Designing a nanobody against the small FeS subunit of nicotinate dehydrogenase

This site on the small FeS subunit of bacterial nicotinate dehydrogenase poses a mixed chemical problem: nonpolar side chains to cover, charges to accommodate, and exposed backbone needing hydrogen-bond partners. No binding experiments lie behind what follows; structures and outcomes alike are predictions.

Target sequence: MGQVVRLAVNGEYHELSVLCDETLLETLRDRLGLTSVRETCGIGICGACTVLVDGRPVSSCLLLTSLADDAQVTTLEGLVGPNGALHPVQEAFLAQQAFQCSYCTPGMILSVVALLTENPTPTPEEAAAYLAGNLCRCGSYLRILAAVEDAARRLQQTGKPSR

Starting nanobody: QVQLQQSGGGLVQAGGSLRLSCAASGRTDYIHGMGWFRQAPGKEREFVGGINLRNDRTTYADSVRGRFTISRDDAKATVYLQMNSLKPEDTAVYYCATTFIPVPLTREREASIWGQGTQVTVSS

The two are predicted to dock like this:
């Protein structure tokens, strides 16, 4: 017996009947075929399963789909523009060769998207702290931090209006 | 880089209408959604309405539903906010914003680029 949930995933609406123990990771990978969402640790320490939920980085392996009713979910597949254009964060990762550990890269890119939306010009220290939940086993953190700086330049975001 | 230029706004009597515009320039191929927020003096900024530019799905705050309408002109990379049946409590600075993720842009933390703001004043 399933519970009906309504999700927007990468801008497309889905109505799904899910069991109470189904994780968002399982829904995204197994039901929707979104294989960029990776499972490694299964306990929320590595960040490979990171997706954006309402603009925030969330470990999809720890979130039950039944608790994500009405959520807006973004995976790596959804960052690509209408004509196939790569997101500026993806461009920066390519330019800085920050993808040596390809398994961590989808979650890392999404976390950087969220970081730069909150903090358009983060210091390396601020970026490292924000990304602490995304483990990179290949030791590419210096290149990842360079990619954050590069992405910030590419985005040239005008910040949120002050109060 | 994306830049947003807002226009429209001004002074109107209660019951009247205004149309705000938000024109995007630069690398508009990254834009997935656009939205409107407003901030009255001394109050927190609040969501007004948003549109997912990939499928034209719109979402509105309850306080404006049925009175405000979002539309777009694809040829000009411009989104409009038509505000009808205006009330004094609609007085605020209105901001448009864009997002580079595929959402209709209902939350500030989803916004990447912000317009400069335009004043709307509704007199009784």
């Amino acid at each position: 017996m399933g519970q009906v949930v309504r999700l927007a995933v990468n801008g497309e609406y889905h109505e799904l009947s899910v069991l109470c123990d189904e994780t968002l990771l399982e829904t995204l990978r197994d039901r929707l075929g979104l294989t960029s969402v990776r499972e490694t640790c299964g306990i929320g320490i590595c960040g490979a399963c990171t997706v954006l939920v309402d603009g925030r980085p969330v470990s999809s392996c720890l979130l039950l789909t039944s608790l994500a009713d009405d959520a807006q979910v973004t995976t790596l597949e959804g960052l690509v523009g209408p004509n196939g254009a790569l997101h500026p964060v993806q461009e920066a990762f390519l330019a800085q060769q920050a993808f040596q550990c390809s398994y961590c890269t989808p979650g890392m890119i999404l976390s950087v998207v969220a970081l730069l939306t909150e903090n358009p010009t983060p210091t390396p220290e601020e970026a490292a702290a924000y990304l602490a939940g995304n483990l990179c086993r290949c030791g590419s953190y210096l290149r990842i931090l360079a990619a954050v700086e590069d992405a910030a330049r590419r985005l040239q975001q005008t910040g949120k209006p002050s109060r | 880089q994306v830049q947003l230029q807002q226009s429209g706004g001004g002074l109107v009597q209660a019951g009247g209408s205004l149309r705000l515009s938000c024109a995007a320039s630069g690398r508009t191929d990254y834009i997935h959604g656009m939205g409107w927020f407003r901030q009255a003096p001394g109050k927190e900024r609040e969501f007004v309405g948003g549109i997912n530019l990939r499928n034209d799905r719109t979402t509105y705050a309850d306080s404006v539903r049925g009175r405000f309408t979002i539309s777009r002109d694809d040829a000009k990379a411009t989104v409009y906010l038509q505000m009808n049946s205006l009330k004094p409590e609609d007085t605020a600075v209105y901001y448009c914003a864009t997002t580079f993720i595929p959402v209709p842009l209902t939350r500030e933390r989803e916004a990447s680029i912000w317009g400069q703001g335009t004043q709307v004043t509704v007199s009784s």

Numbering runs sequentially along each chain, with no antibody scheme. Each step mutates the reference, the best design so far. Mutations are always in the binder.

1. Problem: Is any binding benefit predicted from N55G in CDR2? Solution: None; it is a predicted liability. Asn55 hydrogen-bonds to the backbone of target Gly11, whereas glycine keeps no consistent contact. Binder Arg54 and Ile101 also lose packing, suggesting that the asparagine helps seat the loops.

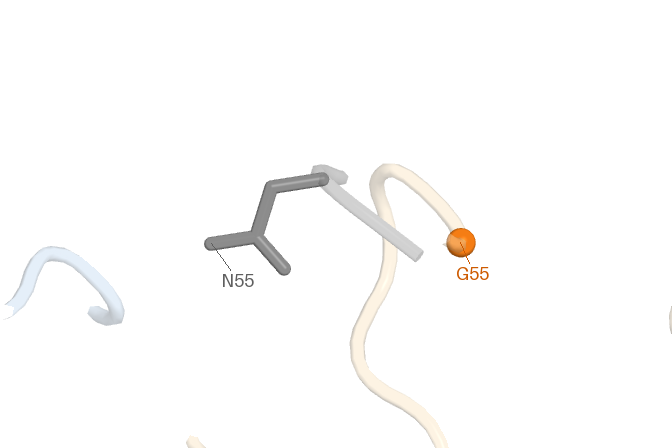
N55G, with the old binder laid onto the new pose and no target residue near enough to draw; close-ups show old side chains gray, new ones orange and target residues blue. In every panel, a dashed line is a polar contact in that particular model; the text counts only contacts that most of the models share.

2. Problem: P104I in CDR3 would impair recognition of the target. True? Solution: Not true; predicted recognition improves. Pro104 only grazes target Gln72, while Ile104 hydrogen-bonds to it through its backbone. Proline lacks an amide hydrogen, so supplying one is the likely advantage. P104I enters the reference.

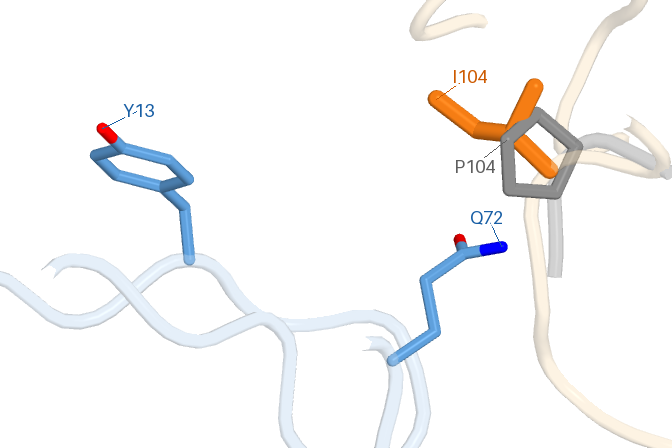
P104I with target Tyr13 and Gln72.

3. Problem: The CDR1 variant H32Y binds better than the reference. Agree or disagree? Solution: Disagree; it is predicted to bind worse. Tyrosine keeps histidine's hydrogen bond to the backbone of target Leu79 and adds packing against Leu79 and His87. However, binder Asp29 and Glu110 lose contacts, and binder Arg27 nears the like-charged target Arg154. The larger ring may shift the fit unfavorably.

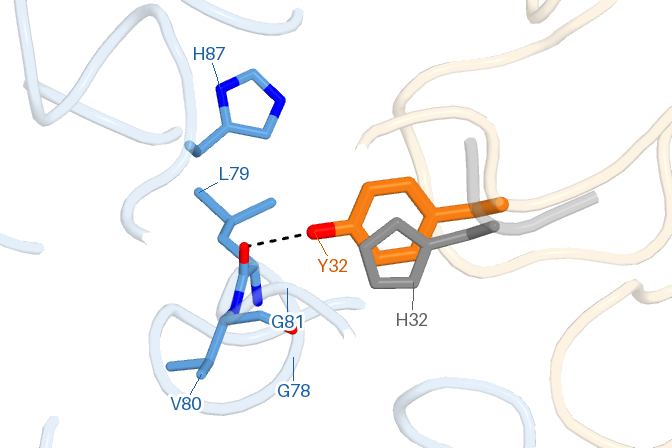
H32Y with target Gly78 through Gly81 and His87.

4. Problem: Would R57Y in CDR2 with R109I in CDR3 be expected to raise or lower binding? Solution: Lower it sharply, most likely. In the reference, Arg57 brushes target Tyr13, and Arg109 hydrogen-bonds to the backbone of target Asp54 while lying against target Arg56, despite their matching charges. The variant cannot be placed reliably on the target, and neither mutation can be blamed individually.

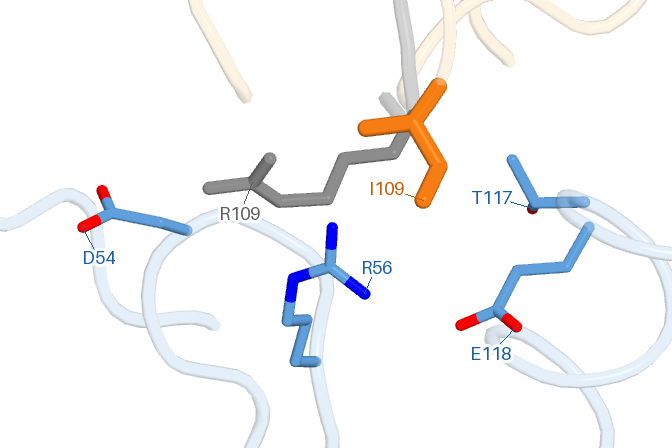
R109I with target Asp54, Arg56, Thr117 and Glu118.

5. Problem: Does F100L in CDR3 bring any binding benefit? Solution: No benefit and no harm are predicted. Phe100 rests against target His87, Pro88 and Leu155. Leucine trades Pro88 for Val113 and adds a backbone hydrogen bond to His87. Either nonpolar shape seems adequate, and the reference retains phenylalanine.

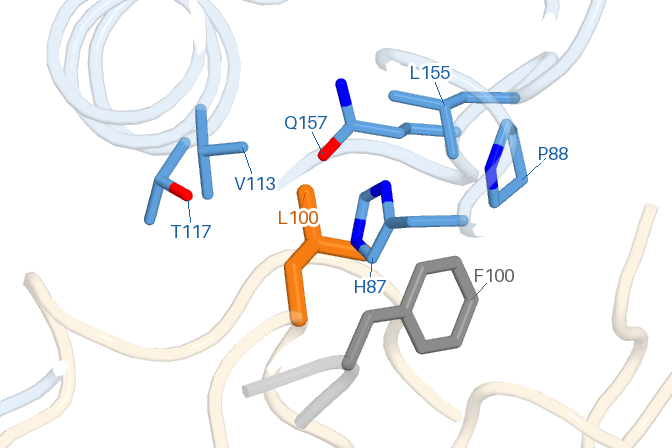
F100L with target His87, Pro88, Val113 and Leu155.

6. Problem: N52L in CDR2 together with F100L would impair recognition. True? Solution: Not true; recognition is predicted to improve. Asn52 scarcely reaches target Gly11, but Leu52 settles against it, and Leu100 repeats its step 5 contacts. Since F100L alone is neutral, N52L probably supplies the gain, alone or in concert, perhaps by covering the exposed glycine. Both mutations are carried forward.

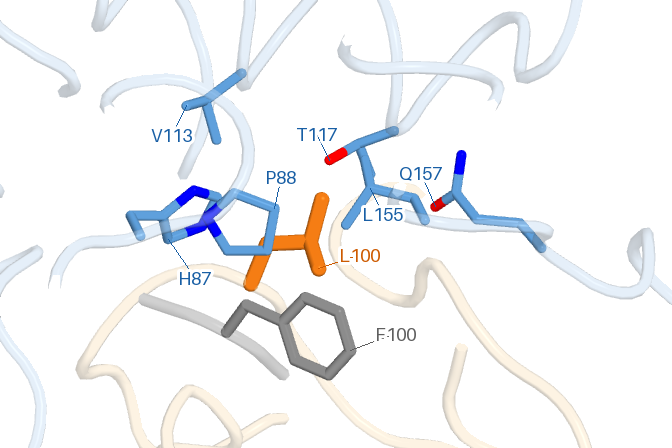
F100L, in the double variant, with target His87, Pro88, Val113 and Leu155.

7. Problem: The CDR3 variant I104V is a better binder than the reference. Agree or disagree? Solution: Disagree; it is predicted to be about equal. Valine preserves the backbone hydrogen bond to target Gln72, so isoleucine's extra carbon appears to matter little. Ile104 stays.

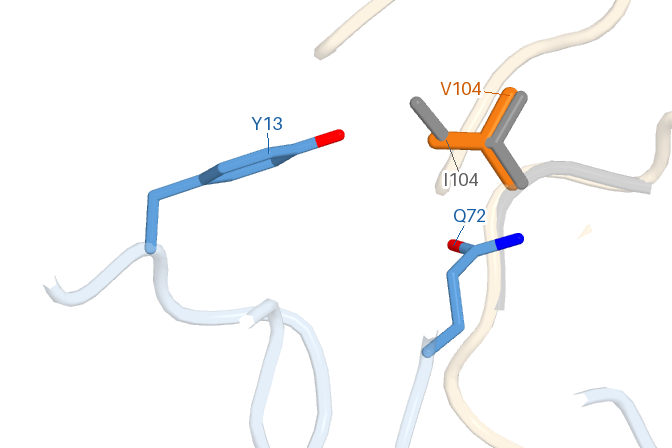
I104V with target Tyr13 and Gln72.

8. Problem: Would H32V in CDR1 with E108Q in CDR3 raise or lower predicted binding? Solution: Lower it, and by a wide margin. His32 touches target Leu79 and hydrogen-bonds to its backbone, while Glu108 forms a salt bridge with target Lys160. Valine's side chain cannot hydrogen-bond and glutamine has no charge. No dependable binding arrangement emerges, and either loss, or both, could be responsible.

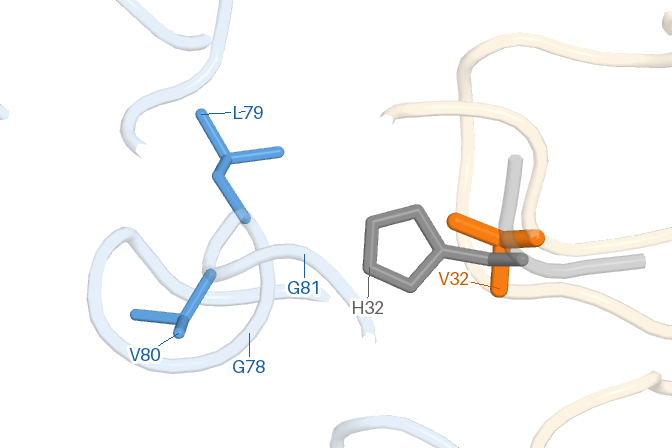
H32V with target Gly78, Leu79, Val80 and Gly81.

9. Problem: Is there any binding benefit from Y30K in CDR1? Solution: None; it is a severe predicted liability. Tyr30 lies against target Pro88 and Leu155, and with lysine the model finds no convincing way to dock the binder. A flexible, charged chain is probably a poor substitute for a broad ring on this nonpolar patch.

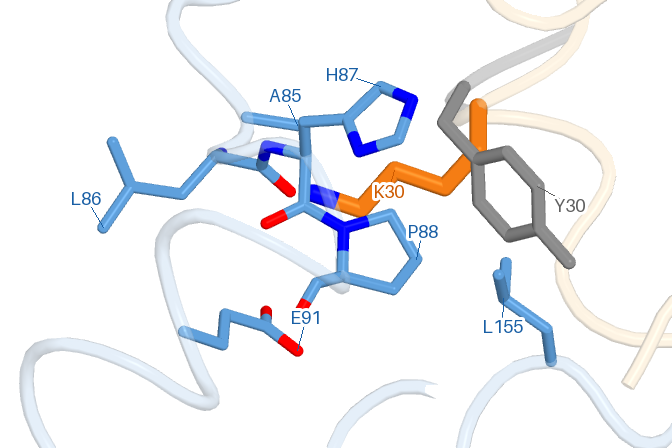
Y30K, laid onto the earlier design's pose, with target His87, Pro88, Glu91 and Leu155.

10. Problem: R27G in CDR1 with L100I in CDR3 would impair recognition. True? Solution: True, according to the prediction. Arg27 forms a salt bridge with target Glu91 and a hydrogen bond to the backbone of target Leu86; glycine keeps neither. Ile100 reproduces leucine's contacts, which points toward the missing arginine, although the mutations are not tested separately.

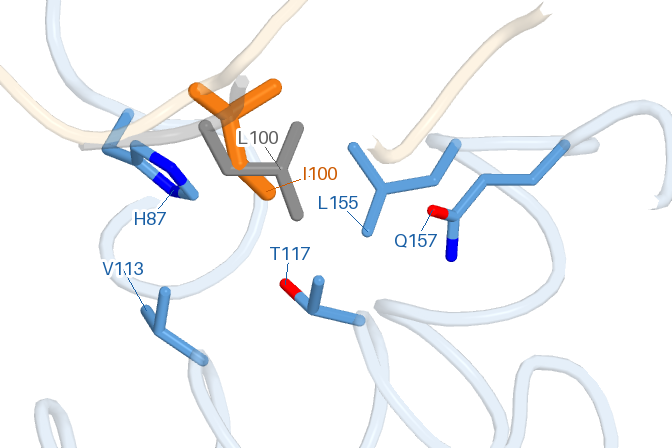
L100I with target His87, Val113, Thr117 and Leu155.

11. Problem: The variant with Y30P in CDR1 and S112Y in CDR3 outbinds the reference. Agree or disagree? Solution: Disagree; its computed binding is weaker. Pro30 meets target Ala85, Leu86 and His87 instead of Pro88 and Leu155. Ser112 only skims target Gln157 and Thr158, whereas Tyr112 reaches Leu155. Binder Arg27 and Leu100 lose hydrogen bonds, though binder Arg54 gains a salt bridge with target Glu12. Losing the Tyr30 ring may again be costly, but S112Y could contribute.

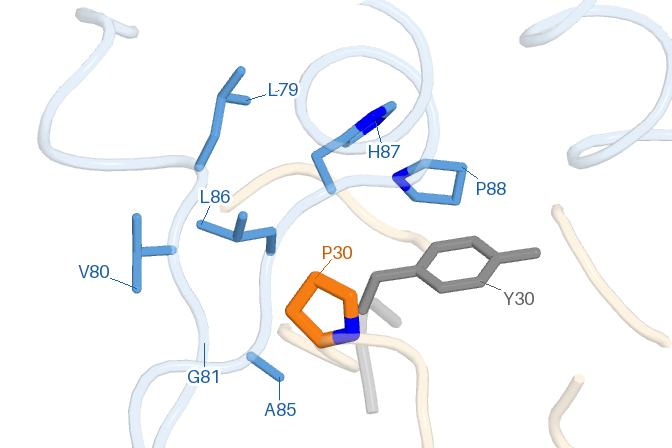
Y30P with target Ala85, Leu86, His87 and Pro88.

12. Problem: Would I104L in CDR3 be expected to raise or lower binding? Solution: Neither; binding likely stays unchanged. Leucine, like isoleucine and valine, makes the backbone hydrogen bond to target Gln72, supporting the idea that the main chain matters most here. The reference keeps Ile104.

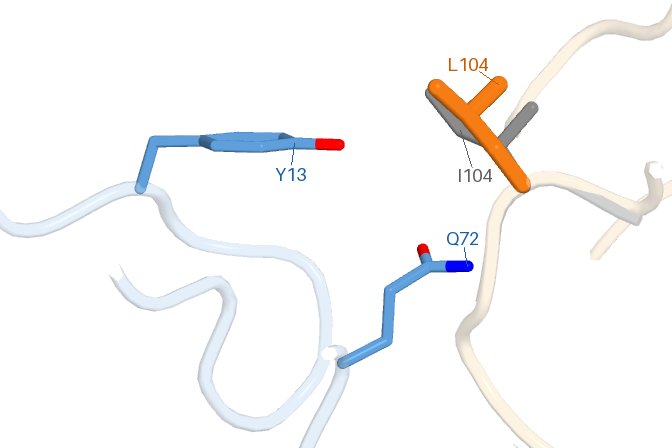
I104L with target Tyr13 and Gln72.

13. Problem: Does V103I in CDR3 offer any binding benefit? Solution: Yes, a predicted benefit. Both residues lean on target Gln72, and binder His32 loses its packing against target Leu79, so the contacts do not explain the gain. The longer side chain may simply fit more snugly. V103I joins the reference.

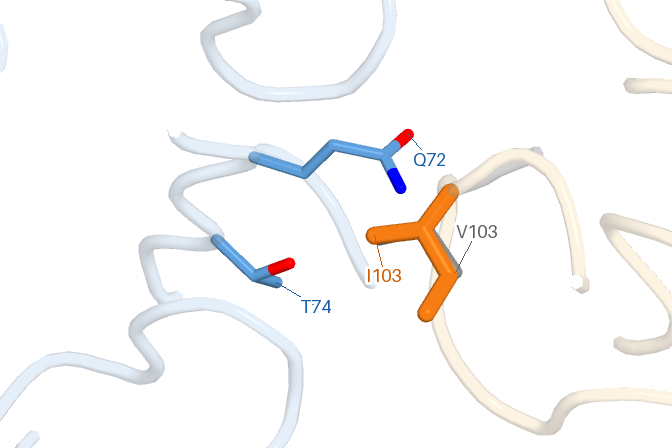
V103I with target Gln72 and Thr74.

14. Problem: L100F with I113V, both in CDR3, would impair recognition. True? Solution: Not true; predicted recognition stays steady. Phe100 gives up the backbone hydrogen bond to target His87 and the contact with target Val113, but touches His87, Leu155 and Gln157. Binder Val113 meets target Gln157 just as isoleucine does. Gains and losses elsewhere seem to balance, and neither mutation is kept.

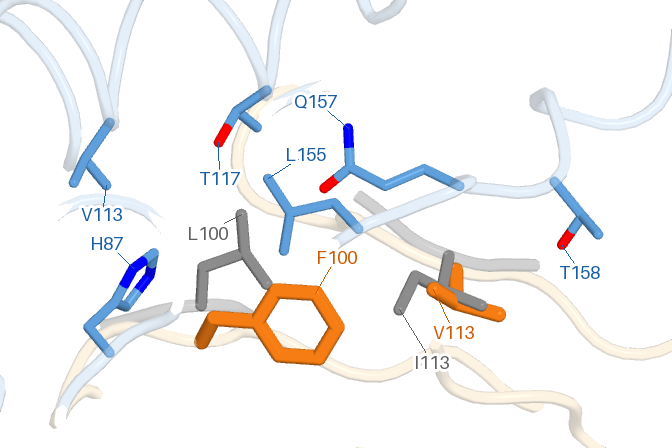
L100F and I113V with target His87, Val113, Leu155 and Gln157.

15. Problem: The CDR3 variant I113L binds better than the reference. Agree or disagree? Solution: Disagree; the two are about equal in the model. Leucine keeps the contact with target Gln157 and adds Thr158, while binder Gln1 loses a backbone hydrogen bond to target Arg154. The position appears tolerant of aliphatic shape, and Ile113 remains.

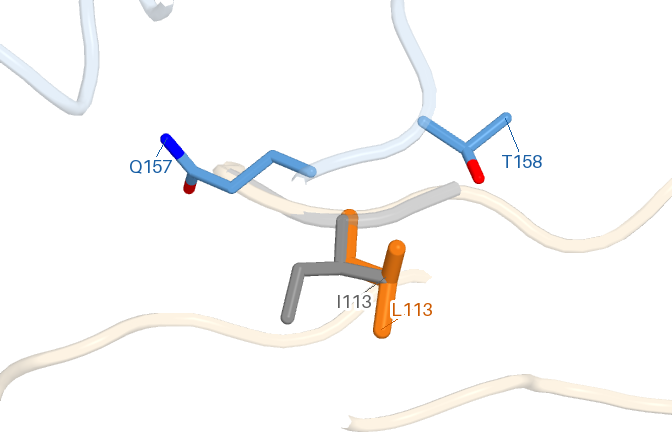
I113L with target Gln157 and Thr158.

The best design overall comes from step 13. It carries N52L, F100L, V103I and P104I, and is predicted to bind far better than the starting nanobody, with a confidently modelled interface.

Final nanobody: QVQLQQSGGGLVQAGGSLRLSCAASGRTDYIHGMGWFRQAPGKEREFVGGILLRNDRTTYADSVRGRFTISRDDAKATVYLQMNSLKPEDTAVYYCATTLIPIILTREREASIWGQGTQVTVSS

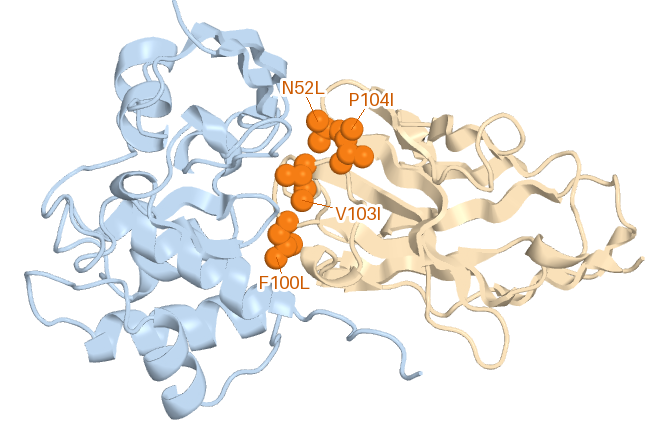
The final complex, with the target pale blue, the binder pale orange and side chains that differ from the start as orange spheres.

What does this target want? The predictions favor nonpolar cover for its Pro88, Val113 and Leu155, supplied by binder Tyr30 and leucine or phenylalanine at 100. Beside target Gln72, they favor isoleucine at binder 103 and an aliphatic residue with a free backbone amide at 104. At target Gly11, they favor binder Asn55 for hydrogen bonding and probably Leu52 for packing. Binder Ile101, Pro102 and Trp114 also carry the modelled interface but are never varied.

The predictions also favor keeping binder Arg27 opposite target Glu91, Glu108 opposite Lys160, and Arg109 near Asp54, though that evidence comes only from paired mutations. They argue against lysine at binder 30, tyrosine at 32, glycine at 55 and proline at 104, and less conclusively against proline at 30 and valine at 32.